Side-chain changes in a nanobody against a mycobacterial serine/threonine protein kinase

The starting design was a nanobody with no well-defined position on its target, a serine/threonine protein kinase from Mycobacterium. All structures and effects on binding described here were computed, and none was tested by experiment.

Target sequence: MKCTQNNDANGPTVSAYGLYADAAGTKNAFANFTTTFKIQDCPGGKASPGNWWHTADPNTILGQIACGIYKDNEPQVMWSNEQTFVFALIAGQPQGPDLDALYQWWAKHS

Starting nanobody: EVQLVESGGGLVQAGGSLRLSCVASGITVRNSALAWYRQPPGNERDWVATIANGNTDYADSVKGRFTVSRDNAKNTLYLQMNSLEPEDTATYYCWDFDNQIWGQGTLVTVSS

Here is the predicted structure of the unmutated complex.
Amino acid sequence: MKCTQNNDANGPTVSAYGLYADAAGTKNAFANFTTTFKIQDCPGGKASPGNWWHTADPNTILGQIACGIYKDNEPQVMWSNEQTFVFALIAGQPQGPDLDALYQWWAKHS
Amino acid sequence: EVQLVESGGGLVQAGGSLRLSCVASGITVRNSALAWYRQPPGNERDWVATIANGNTDYADSVKGRFTVSRDNAKNTLYLQMNSLEPEDTATYYCWDFDNQIWGQGTLVTVSS
Repeated sequence: MKCTQNNDANGPTVSAYGLYADAAGTKNAFANFTTTFKIQDCPGGKASPGNWWHTADPNTILGQIACGIYKDNEPQVMWSNEQTFVFALIAGQPQGPDLDALYQWWAKHS
Repeated sequence: EVQLVESGGGLVQAGGSLRLSCVASGITVRNSALAWYRQPPGNERDWVATIANGNTDYADSVKGRFTVSRDNAKNTLYLQMNSLEPEDTATYYCWDFDNQIWGQGTLVTVSS
């Protein structure tokens, strides 16, 4: 899993990505990493964990997404792409970027 | 205080069936995001199935053979396991996403 510091002024403070051998490994990564934070609904009342897709192709489920708070009030968004075999997470801070900001960033860049 | 108590594990022959129960207290199963995981002997814990927000999802290795369900009156999550194989041998755990609570686990042994 590769970790990079995100220096975008309005984006996540941390981004981490992992590449897996296949879709099954990707699903397992998502399921196991989502046990590390306290899950809550994504902004707008969206399901967490839940499926995600691009709006232009709603019949193709690309993976799963979950929103939550990691120890010490660190907001995080985790997602998988089962087509590219990637698991990813982004993190913020209690004072910002918060969960809403992270989710908006994810929606823009995924 | 939130507690999850699994039961129903045991020894079963390959091809057999078993139903696991996870009785919850301190939460309402109807409103909760819950999952089953399993830990084969000497291995890491693997995801099995999730029930959340009216939807269910399964690991590819169990899809079509396992069914997760809940009985809201008994505040219980179930895992129905059919067509069991030796590789299904594991300790099975119930997980509550909201409270980050595991049950104690129940051992399933599938003999060939």

Residues are numbered sequentially along each chain, rather than by an antibody scheme. Each variant was made from the best design so far, called the parent sequence, and compared with it.

W95H + D98H, in the binder's CDR3 loop, rendered the nanobody less potent in the prediction. Neither design could be placed reliably on the target, so no contacts explained the difference. The starting design remained the parent sequence.

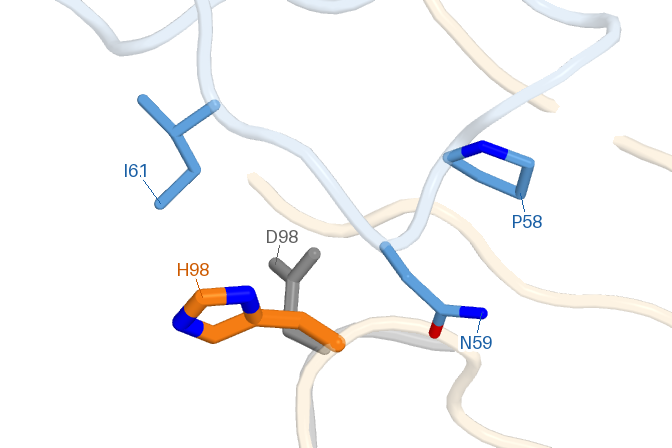
D98H near target P58, N59 and I61, with the parent overlaid on the variant's pose, the old side chain gray, the new one orange and target residues blue. Here and below, any dashes link polar atoms that lie close in one sampled model; the description keeps to bonds found in a majority of the models.

The F97W variant, also in CDR3, improved predicted binding and became the parent sequence. The nanobody now had a defined position, with W97 hydrogen bonding to target T34 and resting against T34, I39 and P49. Tryptophan offers a broader ring system than phenylalanine and a hydrogen bond donor, either of which may have helped anchor it.

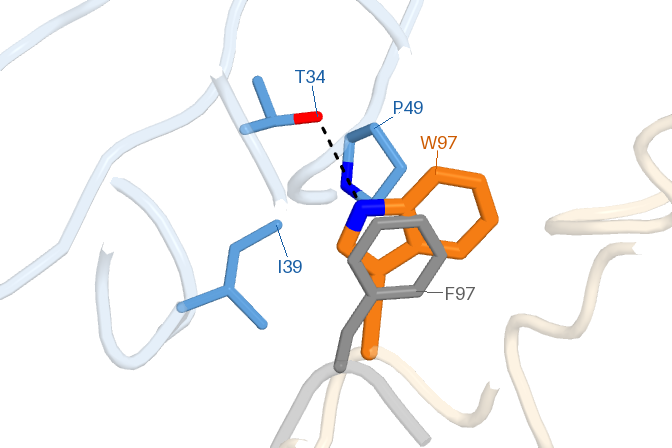
F97W beside target T34, I39 and P49.

The W95S + D98M variant showed far poorer predicted binding. In the parent, W95 lay against target T35 and the backbone of D98 hydrogen bonded to target K38, whereas the variant had no reliable placement. Losing the large ring was a plausible cause, although the two mutations were not separated.

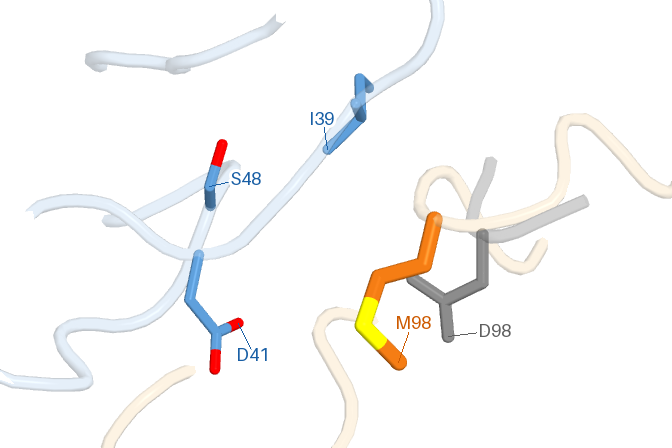
D98M with target I39, D41 and S48.

W97T was predicted to render the binder far less potent. The tryptophan had reached target T34, I39 and P49, and without it the binding position became uncertain. A short, branched threonine probably could not span that patch.

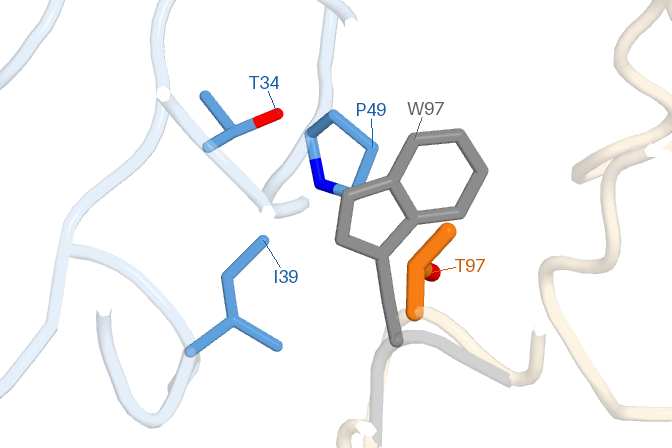
W97T overlaid on the parent's pose, near target T34, I39 and P49.

Relative to the parent sequence, N53S in CDR2 reduced computed binding. N53 had touched target A47 and hydrogen bonded to the backbone of P49. The shorter serine may have fallen out of reach, but the variant's placement was too uncertain to tell.

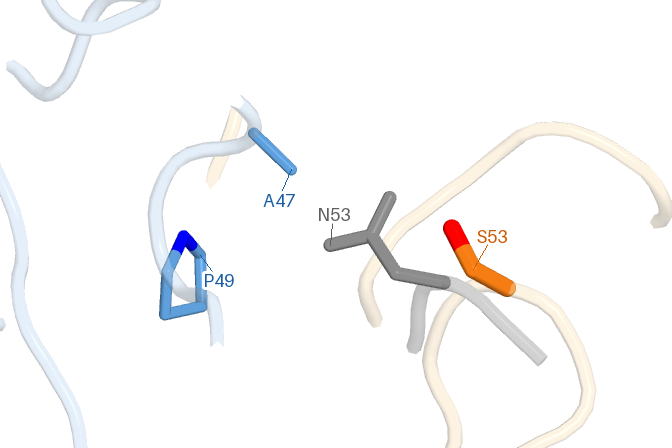
N53S overlaid on the parent's pose, near target A47 and P49.

The W97Y + Q100V variant showed poorer modeled binding. Besides replacing the tryptophan, it removed a CDR3 glutamine that had hydrogen bonded to the backbone of target T35 and F37 and lain along F37 and K38. No dependable pose emerged, and neither mutation could be blamed alone.

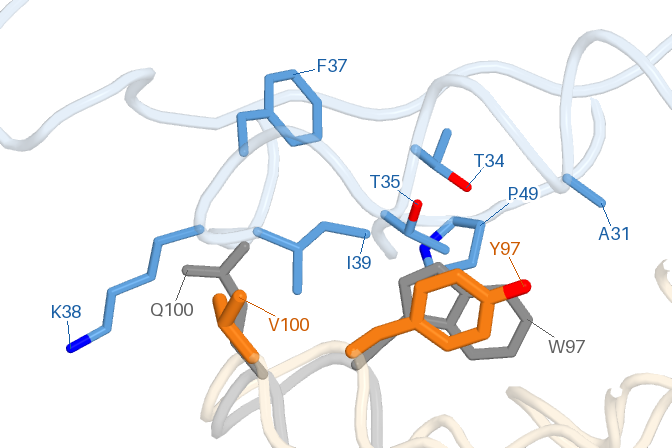
W97Y + Q100V among target T34, T35, F37, K38 and I39.

N53K + D98N rendered the binder more potent in the model, and both mutations were carried forward. Each position lost its earlier hydrogen bond, leaving K53 only grazing target G45 and N98 brushing target K38 and I39. Elsewhere, binder N55 gained a hydrogen bond to target Q64, and W97 gained one to the backbone of target T34. The benefit may therefore have come indirectly, from a small adjustment of the interface.

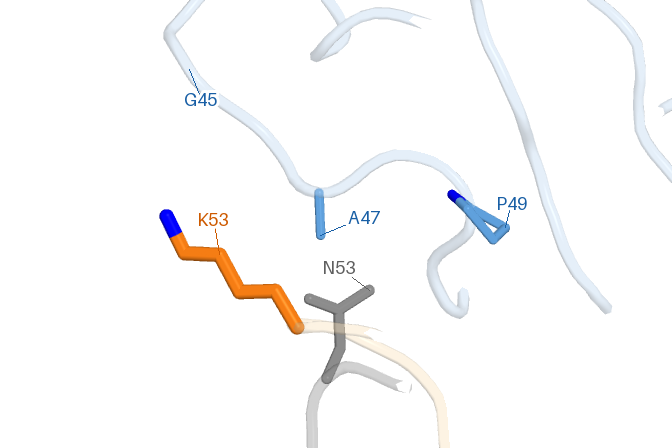
N53K near target G45, A47 and P49.

What G54K + W97Y did to predicted binding was improve it, so this variant became the parent sequence. G54 had skimmed target A47 and P49 through N51, while K54 settled against A47. Y97 gave up the tryptophan's hydrogen bonds to target T34 but kept contact with T34 and I39, and its backbone paired with that of I39. Binder N98 also gained a hydrogen bond to the I39 backbone. These bonds may have outweighed the loss of framework contacts from Y37 to target A31 and from W47 to target N28, though neither mutation was tested alone.

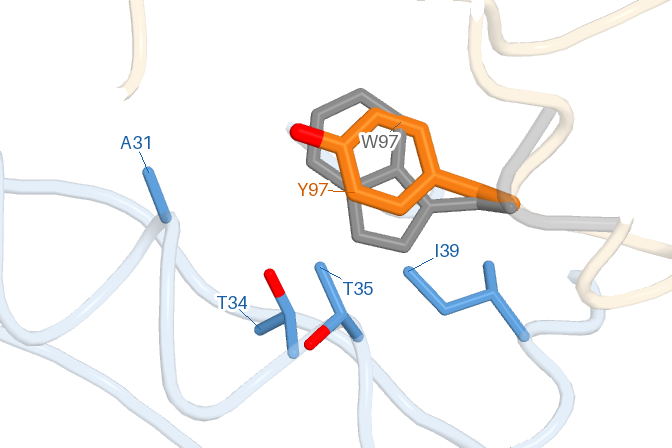
W97Y with target A31, T34, T35 and I39.

The Y97K variant showed much poorer predicted binding. The tyrosine had rested on target T34 and I39, while the lysine version had no settled position. A flexible, charged chain was probably a poor substitute for a ring on this largely nonpolar patch.

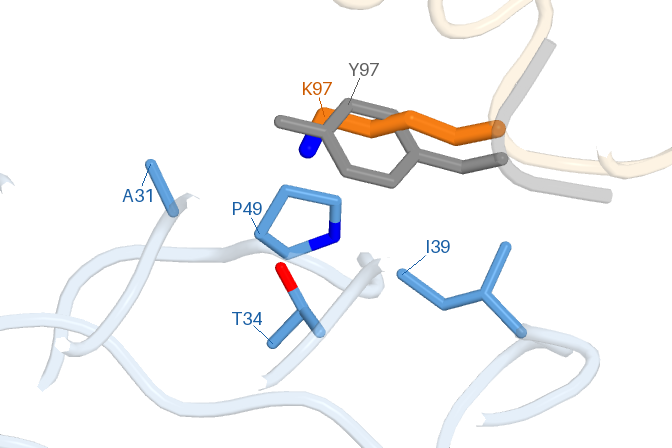
Y97K near target A31, T34, I39 and P49.

W95L + Y97H was computed to render the binder far less potent. The nanobody adopted a different pose, in which L95 had no consistent contact to replace that of W95 with target T35. H97 still touched target I39, but hydrogen bonded to the backbone of S48 instead of pairing with I39. Shrinking both aromatic residues may have removed the support for the earlier pose.

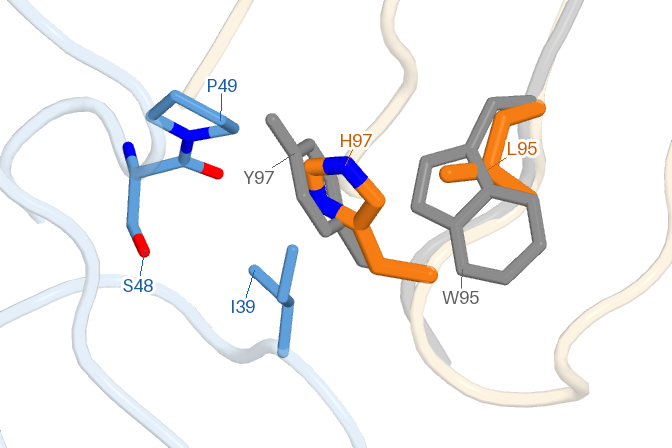
W95L + Y97H near target I39, S48 and P49, with the parent overlaid on the variant's pose.

The D57L + Q100M variant improved expected binding and became the parent sequence. In CDR2, D57 had formed a salt bridge with target K27 but also sat near the like charge of target E82. L57 instead lay against target P49 and G50. M100 exchanged the glutamine's hydrogen bonds to the target backbone for packing along T36, F37 and K38. Binder Y37, T50 and K53 also gained contacts with target A31, P49 and A47, respectively. Together, added packing and relief of charge repulsion apparently outweighed the lost polar bonds.

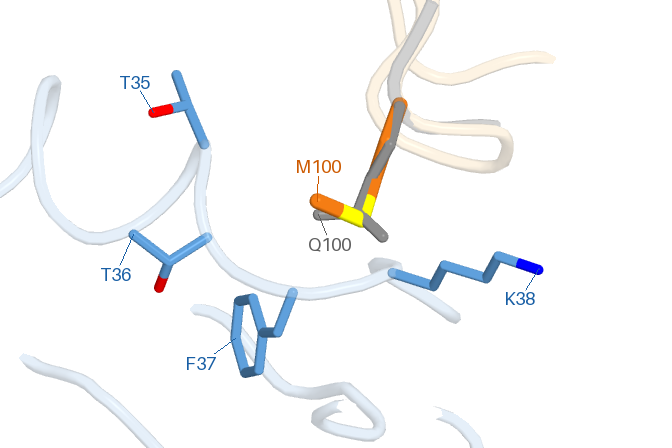
Q100M beside target T35, T36, F37 and K38.

The Y97K + N98S variant showed far poorer computed binding. K97 retained the backbone pairing with target I39 and hydrogen bonded to T34, but no longer covered P49. S98 lost the asparagine's bond to the I39 backbone, and several packing contacts elsewhere disappeared. As Y97K alone had suggested, lysine seemed unable to replace the ring, even when it made a hydrogen bond.

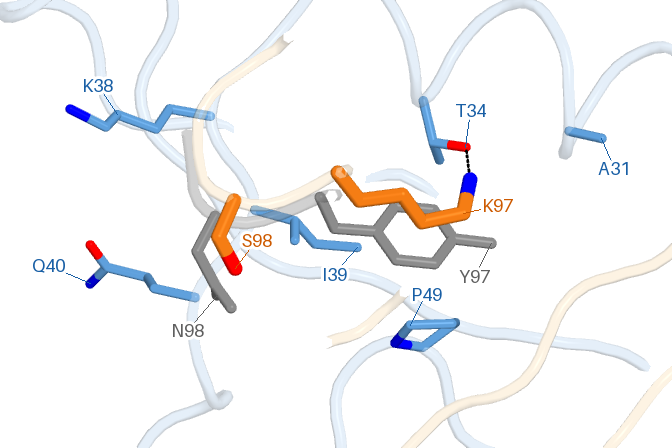
Y97K + N98S among target T34, K38, I39, Q40 and P49.

T56L, in CDR2, was predicted to render the binder more potent and was kept. Neither threonine nor leucine made a lasting contact with the target, but the neighboring binder residue N55 gained hydrogen bonds to the backbone of target A47 and P49. Leucine may have favored a loop shape that presented N55 better.

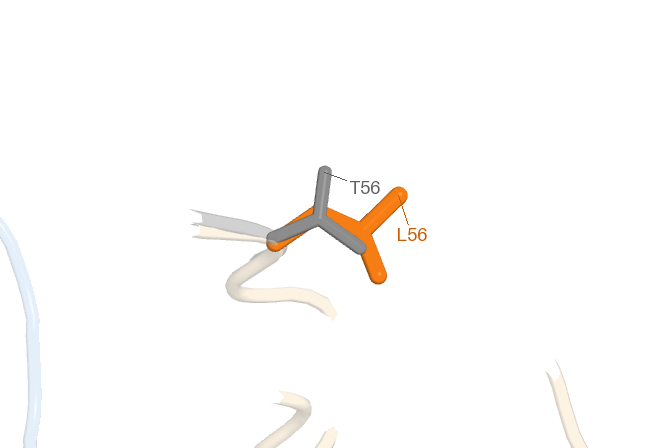
T56L, with no target residue close enough to be drawn.

Relative to this parent sequence, Y97I reduced predicted binding. Isoleucine still touched target I39 and P49, but the backbone hydrogen bond with I39 was gone. Nonpolar contact alone seemed insufficient, perhaps because branching close to the backbone disturbed the pairing.

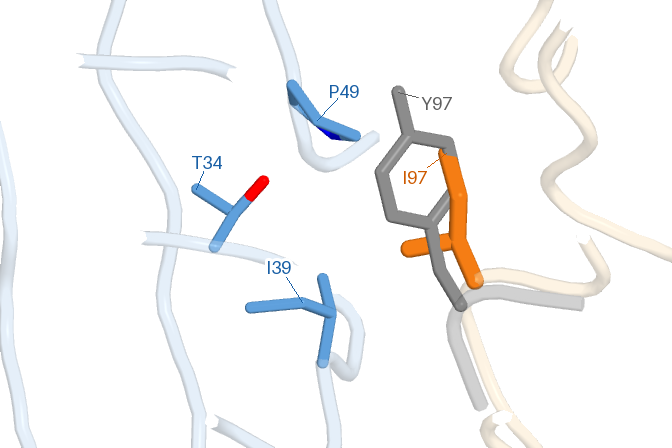
Y97I beside target T34, I39 and P49.

The A33I + N98A variant showed much poorer modeled binding. In CDR1, I33 only grazed target S48 and P49, as alanine had, while A98 lost the hydrogen bond to the target I39 backbone. The binder's framework gained bonds to target N28 and N32, but CDR2 lost contacts with A47 and P49. This suggested an unfavorable shift across the interface, to which either mutation could have contributed.

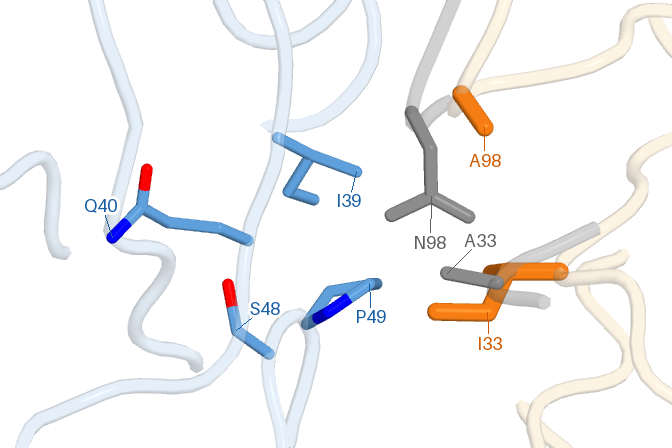
A33I + N98A with target I39, Q40, S48 and P49.

Y97F + N98G rendered the binder less potent in the prediction. F97 preserved the backbone pairing with target I39 and lay against T34, I39 and P49, whereas G98 lost the asparagine's hydrogen bond. Binder L57 also lost contact with target G50. The contacts pointed toward glycine as the costlier change, but the pair did not establish that.

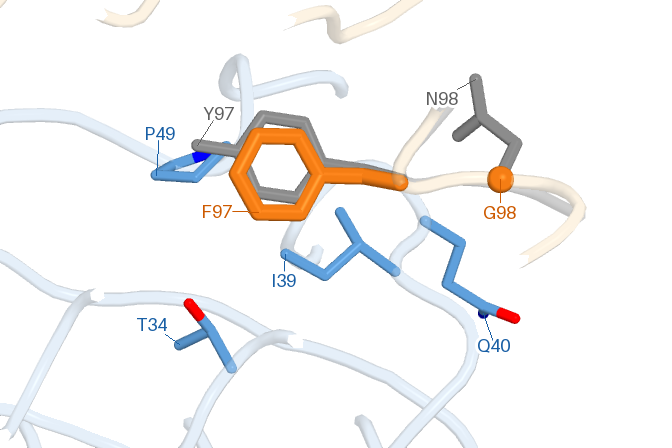
Y97F + N98G near target T34, I39, Q40 and P49.

The best design overall carried N53K + G54K + T56L + D57L + F97Y + D98N + Q100M. It had a well-defined modeled interface and was predicted to bind far better than the starting nanobody.

Final sequence: EVQLVESGGGLVQAGGSLRLSCVASGITVRNSALAWYRQPPGNERDWVATIAKKNLLYADSVKGRFTVSRDNAKNTLYLQMNSLEPEDTATYYCWDYNNMIWGQGTLVTVSS

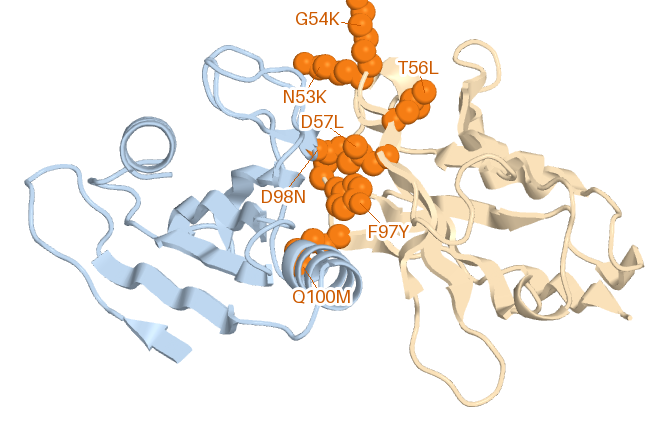
The final complex, with the target pale blue, the binder pale orange and side chains that differ from the start as orange spheres.

The predictions favored a binder whose CDR3 covered the target from helical T34 to loop residue I39. Binder position 97 did best with a large aromatic residue, finally a tyrosine that touched target I39 and P49 while pairing with the I39 backbone. Asparagine at 98 added a hydrogen bond to that backbone, methionine at 100 lay along target T36 through K38, and W95 rested on target T35.

In CDR2, the favored arrangement put nonpolar L57 against target P49 and G50, with N55 bonding to the nearby target backbone and L56 apparently helping indirectly. Binder K53 touched target A47 and ended in a salt bridge with D41. Unchanged framework residues completed the surface, with Y37, W47 and W102 on the target helix at A31 and T35, and D60 paired with target K27.

The predictions disfavored lysine, threonine and isoleucine at binder position 97, and serine at 53. Replacing W95 or N98 also fared worse each time, although always alongside another mutation. Overall, they favored keeping aromatic packing and hydrogen bonds to the target's exposed loop backbone together.